The surface to be covered here is a greasy strip along two helices, edged with charged side chains and closed at one end by a proline-rich loop. A binder has to bury the strip without stranding those charges, and it has to find something to hold on a loop that offers much of its polarity through its backbone. The target is a DUF1844 domain-containing protein from bacteria, and the binder is a small helical protein of 86 residues. Every structure and every change in binding described below was computed by a prediction model, not measured, so whether any of these designs really binds is unknown.

Target sequence: MNRPLDLRDLVALLVTQALVALGELPDPRSNQQQMDLDAARLAIDLLDVLEQRTRAARSDEEERILLGSLAELRLAYVRVRDAASSAPQPSEGMRG
Starting binder sequence: MSLIALIMLIFFILFPDPSKEKIKKAREAGKKILKNLVKRGRISKEQADVDLAEMDYEIGKKLNDPELERISKEKFERLEEELKKL

Computed backbone of the complex, before any changes:
């Protein structure tokens, strides 16, 4: 079905990128979920810009999706970041 | 179309040949996201059930599984109608 793209499609693209980067969605080309916190942060920051710039011109549904997605992604980002920083990493050069 | 179904479509666009195991893992992730959204009050349980059925319809199409596609489409349509009741 061909339909015009709208704000929800842009949000879905950025949310998908963030979720893959956070390891919340699998990467189909890798057997291992690898986290990229910089990529996740970029996607979240872009969503934040999108939220700020669309405040005057969005439906209630678009607003709910945007604000909810940002809230959930920020929570997930913090959980993933904190888990990564508190976990021992003996294969990194910490002892070298 | 729901955000979860759009996310799944975007996932298939970004990764056009995922293994069946990766598709199953993506479905479980979407299901977990919906469950957490209900738990946090972002969407109603009834809306989450509609969204899950729509996601399964898109997965059925990707898996070339006509039984899953048919069941999920019928479930989506029934649940969406129930959601619209006063």
């Amino acid at each position: 079905m061909n339909r015009p793209l709208d704000l929800r499609d842009l949000v879905a693209l950025l949310v998908t990128q963030a979720l893959v980067a956070l390891g919340e969605l699998p990467d189909p080309r890798s057997n291992q979920q690898q986290m990229d916190l910089d990529a996740a942060r970029l996607a979240i920051d872009l969503l934040d810009v999108l939220e700020q710039r669309t405040r005057a011109a969005r439906s209630d549904e678009e607003e709910r999706i945007l604000l909810g997605s940002l809230a959930e992604l920020r929570l997930a980002y913090v959980r993933v970041r904190d888990a990564a920083s508190s976990a021992p990493q003996p294969s990194e050069g910490m002892r070298g | 179309m729901s955000l979860i179904a759009l996310i799944m479509l975007i996932f298939f666009i970004l990764f056009p040949d995922p293994s069946k195991e990766k598709i199953k893992k993506a479905r479980e992730a979407g299901k977990k996201i919906l469950k957490n959204l209900v738990k946090r009050g972002r969407i109603s349980k009834e809306q989450a059930d509609v969204d899950l059925a729509e996601m399964d319809y898109e997965i059925g199409k990707k898996l070339n599984d006509p039984e899953l596609e048919r069941i999920s489409k019928e479930k989506f349509e029934r649940l969406e109608e129930e959601l619209k009741k006063l």

On the target, A12, L13, V15, T16, L19 and V20 form much of the greasy strip, R8 and E72 are among its charged neighbors, and P26 to R29 belong to the loop. In the starting design, the binder's first helix covered the strip with L3, I7 and I10, while F11 rested on P26 and P28. The binder's R40 and R42 both paired with the target's E72. Each variant below was compared with the running best, which at first was this starting design.

The first edit was R40G, in the binder's second helix. R40 lay against the target's E72 and formed a salt bridge with it, though it also sat near the like-charged R79. With glycine there, the binder's engagement with the target was predicted to be impaired, and the running best stayed as it was. G40 made no steady contact, and the backbone hydrogen bond from the binder's M1 to R8 also disappeared. The likely reason is that glycine has no side chain with which to answer E72.

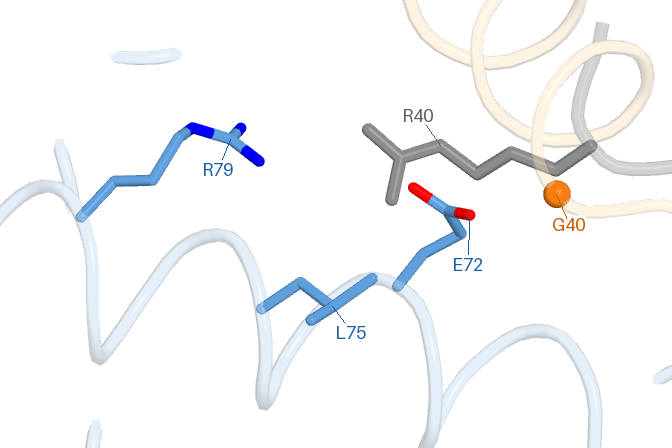
R40G in close-up, with the old side chain gray, the new residue orange, and the target's E72, L75 and R79 blue. The close-ups each come from a single predicted structure, whose polar contacts are dashed; the text goes by what most predictions agree on, which may be fewer bonds.

The next variant carried R42A, in the loop after that helix. R42 formed a salt bridge with the target's E72. With R42A, the binder's predicted hold on the target loosened, and the edit was not kept. A42 reached nothing steadily, which suggests that a small, uncharged side chain left E72 less well answered.

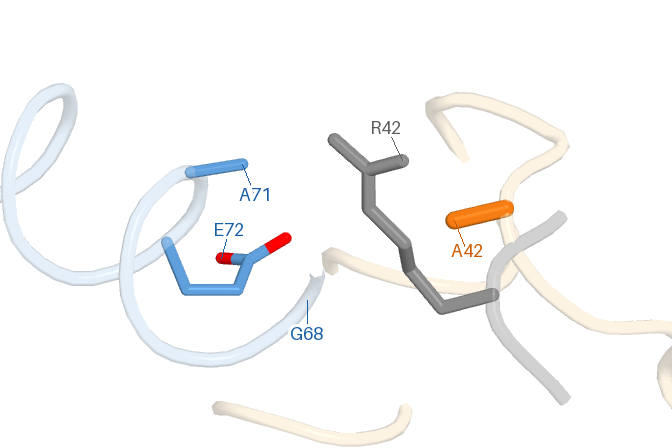
R42A beside the target's G68, A71 and E72.

K62Q changed a residue in the binder's third helix that had no steady contact with the target. For mutant K62Q, predicted target binding was greatly diminished, and the running best was retained. The model could not place this variant with confidence, so there were no new contacts to interpret. Nothing at the interface explains so large a loss.

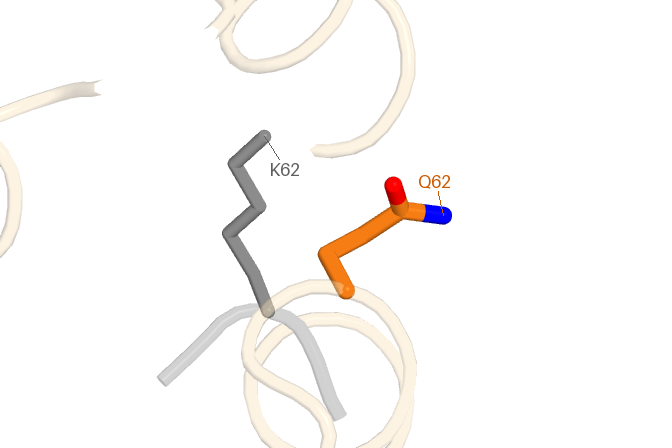
K62Q, with the variant laid onto the earlier design's pose and no target residue close enough to be drawn.

L3R fell in the middle of the greasy contact, where the binder's L3 lay against the target's A12 and I65. The L3R variant was predicted to bind the target far worse, and L3 was kept. Its placement was again uncertain, so its contacts cannot be read. A long, charged side chain probably suits a site lined by alanine and isoleucine poorly.

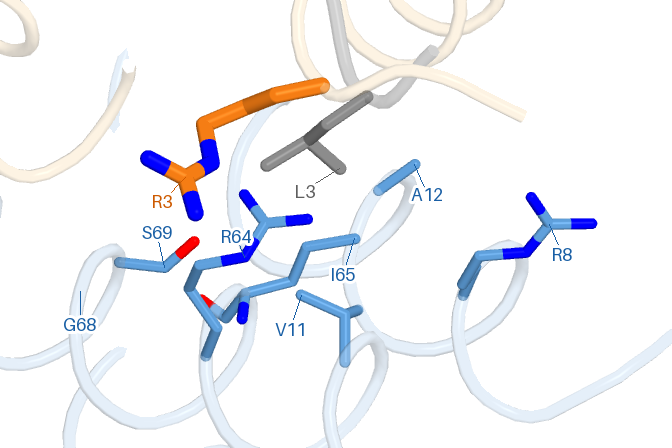
L3R laid onto the earlier design's pose, near the target's A12, I65 and R8.

R42N returned to the loop residue that paired with E72, this time with a polar but uncharged replacement. The takeaway for R42N was that predicted binding deteriorated, so R42 stayed. N42 made only marginal contact with R64 and G68, and the binder's K32 now sat near the like-charged R79. As with alanine, the missing positive charge is the likeliest cause.

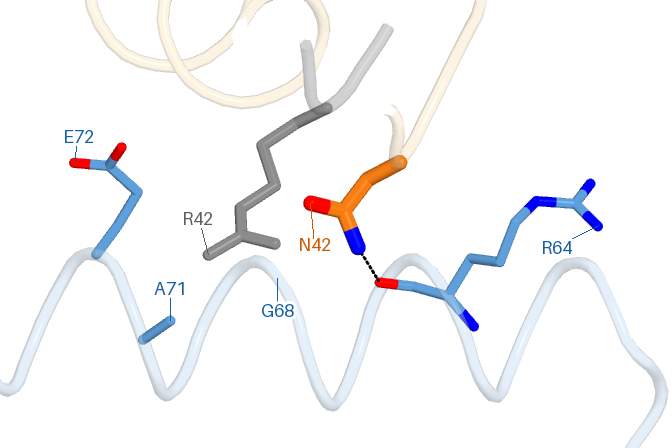
R42N beside the target's R64, G68, A71 and E72.

Three edits then came together: L6Y, K25R and L37M. In the running best, L6 lay on the target's R8, K25 on P26 and L37 on E72. With all three, the binder's engagement was predicted to be impaired, and none was carried forward. Y6 gained a hydrogen bond to R8 and touched D9, R25 reached Q33 as well as P26, and M37 stayed on E72. Meanwhile I7 lost A12, and M1 lost its hydrogen bond to R8. The added contacts did not translate into a better prediction, and the three effects cannot be separated.

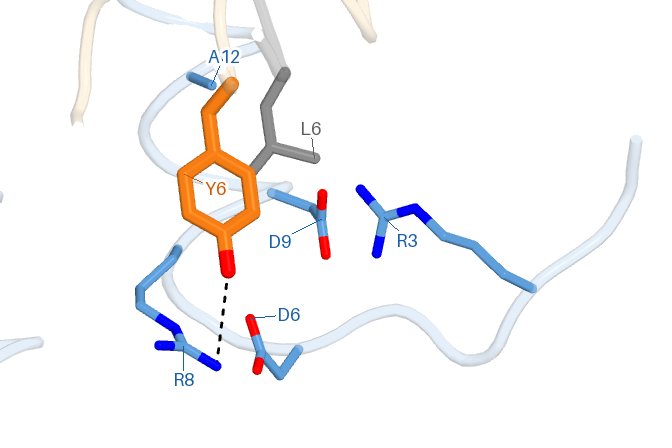
L6Y near the target's R8, D9 and A12.

F11Y was tried alone. F11 sat in the first helix against the target's P26 and P28. With F11Y, the binder's predicted hold on the target tightened, and Y11 entered the running best. Y11 touched V20 and L25 as well as both prolines, and its side chain formed a hydrogen bond to the backbone of P26. Tyrosine keeps the aromatic ring and adds a polar group, which plausibly suits a greasy site beside exposed backbone.

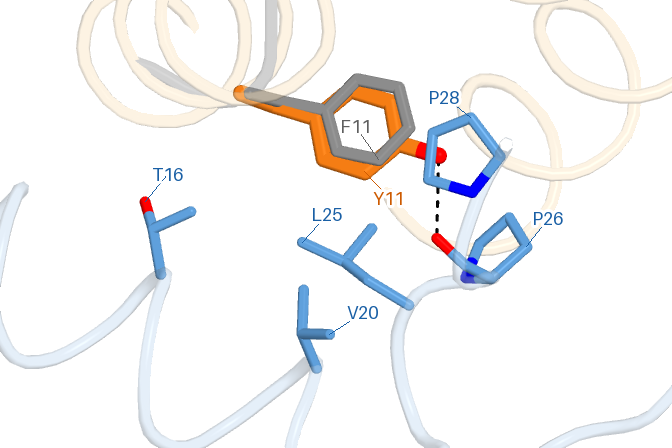
F11Y near the target's V20, L25, P26 and P28.

The next variant combined L6Q, I33V and I43L. L6 touched the target's R8 and A12, while I33 and I43 made only slight contact, with L19 and R64 respectively. For this mutant, predicted target binding was greatly diminished, and the running best was unchanged. No placement was reliable enough to show new contacts. Putting a polar side chain at L6 may have contributed, but the variant does not isolate it.

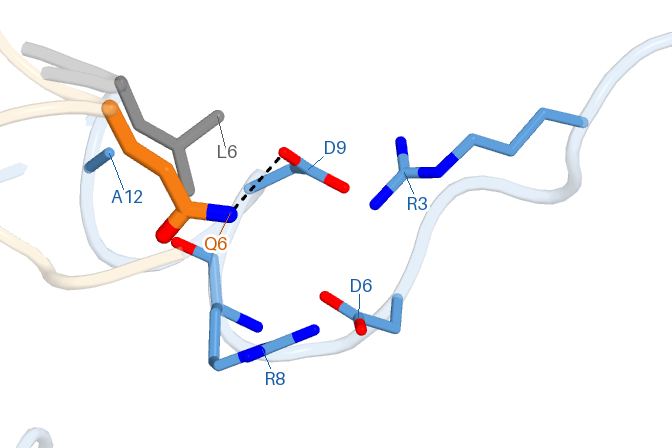
L6Q near the target's R8, D9 and A12.

L9E, K22Q and R40S were also made together. L9 had no steady contact, K22 lay on P28 and hydrogen-bonded to the backbone of D27 and S30, and R40 paired with E72. The combined variant was predicted to bind the target better, and all three edits were carried forward. E9 formed a salt bridge with the target's R3 and touched M1, Q22 hydrogen-bonded to the backbone of P28, and S40 hydrogen-bonded to E72. The new pairing of opposite charges at R3 is a reasonable contributor, though the credit cannot be divided.

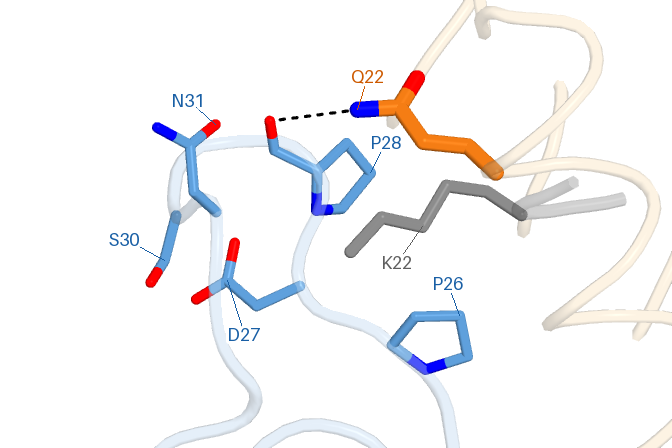
K22Q near the target's P26, D27, P28, S30 and N31.

L3V, I13R and A29Q followed. L3 covered A12 and I65, I13 touched the target's M1, and A29 touched L25. The takeaway for this trio was that predicted binding deteriorated, and the edits were dropped. V3 kept I65 but lost A12, R13 had only a slight contact with L5, and Q29 added E24. Y11 also lost V20. The smaller side chain at position 3 may have left the strip less fully covered.

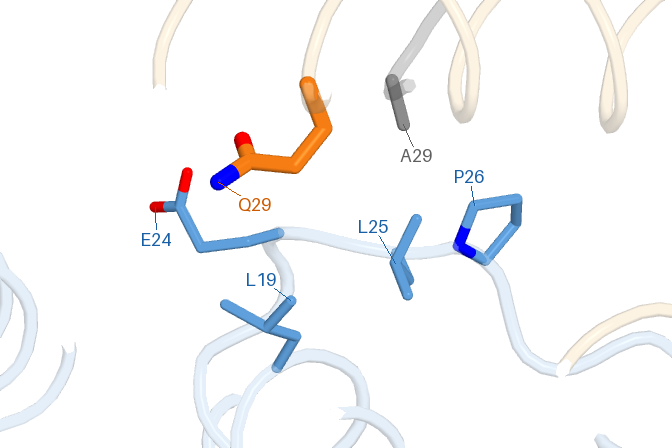
A29Q near the target's L19, E24, L25 and P26.

A four-edit variant combined M1E, L14R, K25I and R42Q. The binder's M1 made a backbone hydrogen bond to R8, L14 lay on L13, K25 on P26, and R42 on G68 and E72 with a salt bridge to the latter. With these edits, the binder's engagement was predicted to be severely impaired, and the running best stood. E1 gained a salt bridge with R3, but R14 sat near the like-charged R29, and Q42 replaced the salt bridge to E72 with a hydrogen bond. Those two charge changes are plausible liabilities, but neither was isolated.

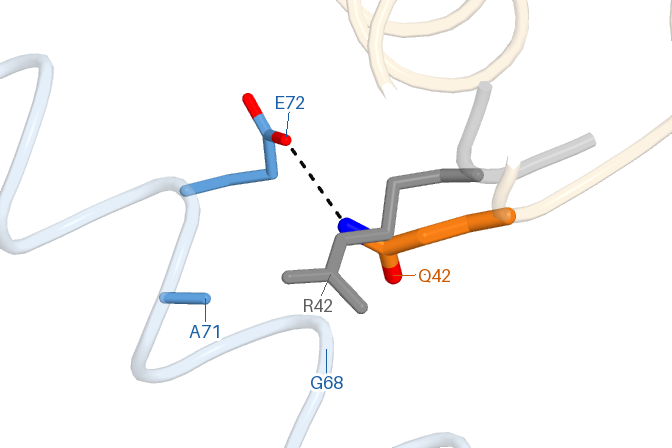
R42Q beside the target's G68, A71 and E72.

P18L, N36K, R42K and L86Q came next. P18, N36 and L86 had no steady contact, while R42 still paired with E72. With this set, the binder's predicted hold on the target tightened, and all four edits joined the running best. L18 settled on P28, K36 formed a salt bridge with E24, and K42 preserved the one with E72; Q86 touched nothing steadily. An added opposite-charge pair probably helped, although its share is unknown.

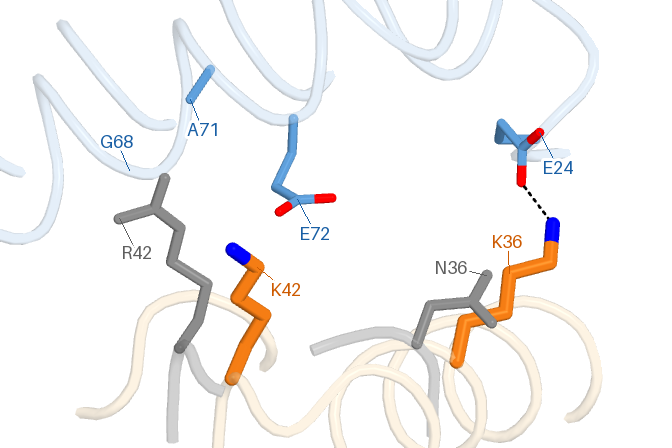
R42K and N36K, with the target's E72 and E24 among the residues drawn.

L3A, Y11F and I33L were then combined. L3 covered A12 and I65, Y11 touched T16, V20 and L25 and hydrogen-bonded to the backbone of P26, and I33 made slight contact with L19, E24 and L25. For this mutant, predicted target binding was greatly diminished, and the edits were rejected. A3 kept only I65, F11 kept its greasy contacts but lost the hydrogen bond, and L33 had no steady contact. The salt bridge from K36 to E24 vanished too. Less greasy cover and one less polar contact fit the result, but the edits share the blame.

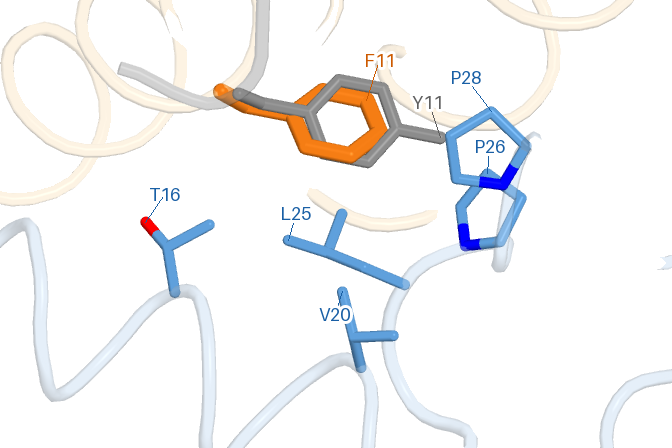
Y11F near the target's T16, V20, L25, P26 and P28.

Y11L tested the same tyrosine alone. The Y11L variant was predicted to bind the target worse, and Y11 remained. L11 still touched T16, L25 and P26, but it lost V20 and the hydrogen bond to the backbone of P26, and K36 again lost E24. Leucine is greasy but has neither an aromatic ring nor a polar group, which likely explains the shortfall.

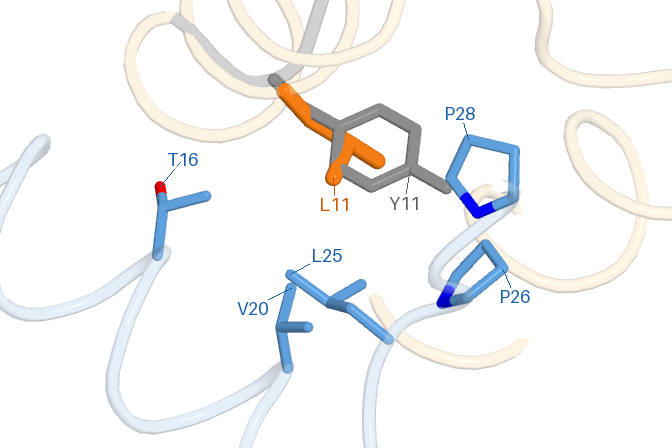
Y11L near the target's T16, V20, L25, P26 and P28.

L6V, I10M, A29M and K36R were made together. L6 lay on R8, I10 on M1, A12, L13 and T16, and A29 on L25, while K36 paired with E24. The takeaway for this group was that predicted binding deteriorated, and none was kept. V6 spread over R8, D9 and A12, but M10 lost M1 and T16. M29 added E24, and R36 paired with E72 instead of E24, close to the like-charged R79, while K42 lost its own salt bridge with E72. That redistribution of charge may have hurt, but the edits cannot be untangled.

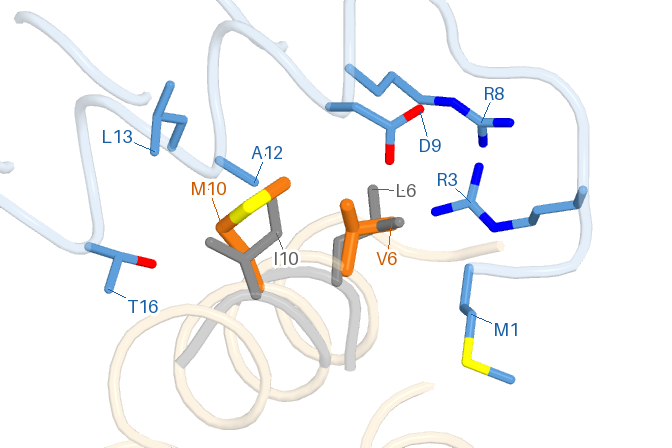
I10M and L6V near the target's M1, R8, D9, A12, L13 and T16.

The last edit was A26V, in the second helix, where A26 made slight contact with the target's L25 and P26. With A26V, the binder's engagement was predicted to be preserved, and the running best was left as it was. V26 lay on P26 but no longer touched L25, a modest exchange consistent with little net change.

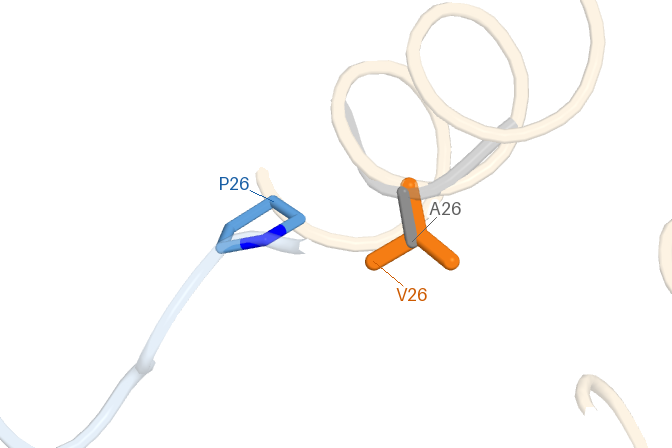
A26V beside the target's P26.

The overall best was therefore the variant that brought in P18L, N36K, R42K and L86Q, on top of F11Y, L9E, K22Q and R40S. It was predicted to bind far better than the starting design.

Final binder sequence: MSLIALIMEIYFILFPDLSKEQIKKAREAGKKILKKLVKSGKISKEQADVDLAEMDYEIGKKLNDPELERISKEKFERLEEELKKQ

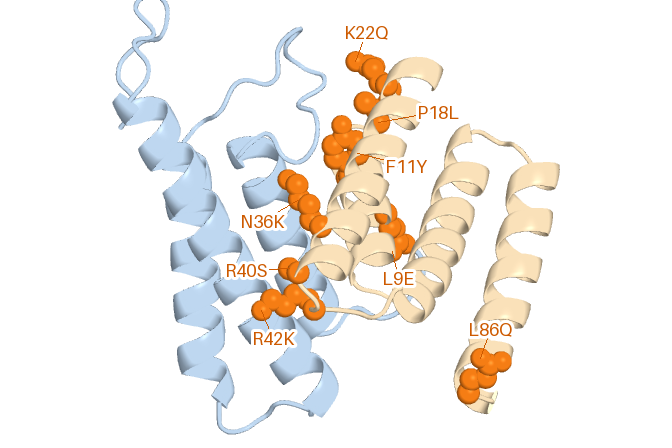
The whole final complex, with the target pale blue, the binder pale orange, and the side chains that differ from the start shown as orange spheres.

For this target, the predictions favor a binder whose first helix keeps a greasy face over the strip. Position 3 is best left as leucine: arginine alone was far worse, and valine and alanine each appeared in losing combinations. Leucine at 6 and isoleucine at 10 also look worth keeping, though their replacements were never tested alone. Position 11 has the clearest lesson: tyrosine surpassed phenylalanine and leucine, apparently because it joins greasy contact to a hydrogen bond with the loop's backbone.

Around that core, charges should be matched. Position 42 favors a positive side chain facing E72; alanine and asparagine each lost alone, while lysine was accepted within a winning set. Position 40 is more tolerant, since serine was accepted in company, but glycine alone was worse. Glutamate at 9 facing R3 and lysine at 36 facing E24 are promising, with their separate worth unproven. What to avoid is a charge set into the greasy strip, a positive side chain brought near R29 or R79, and the assumption that more contacts mean better binding. K62 adds a caution: a residue far from the interface can still matter to the prediction, for reasons the contacts do not show.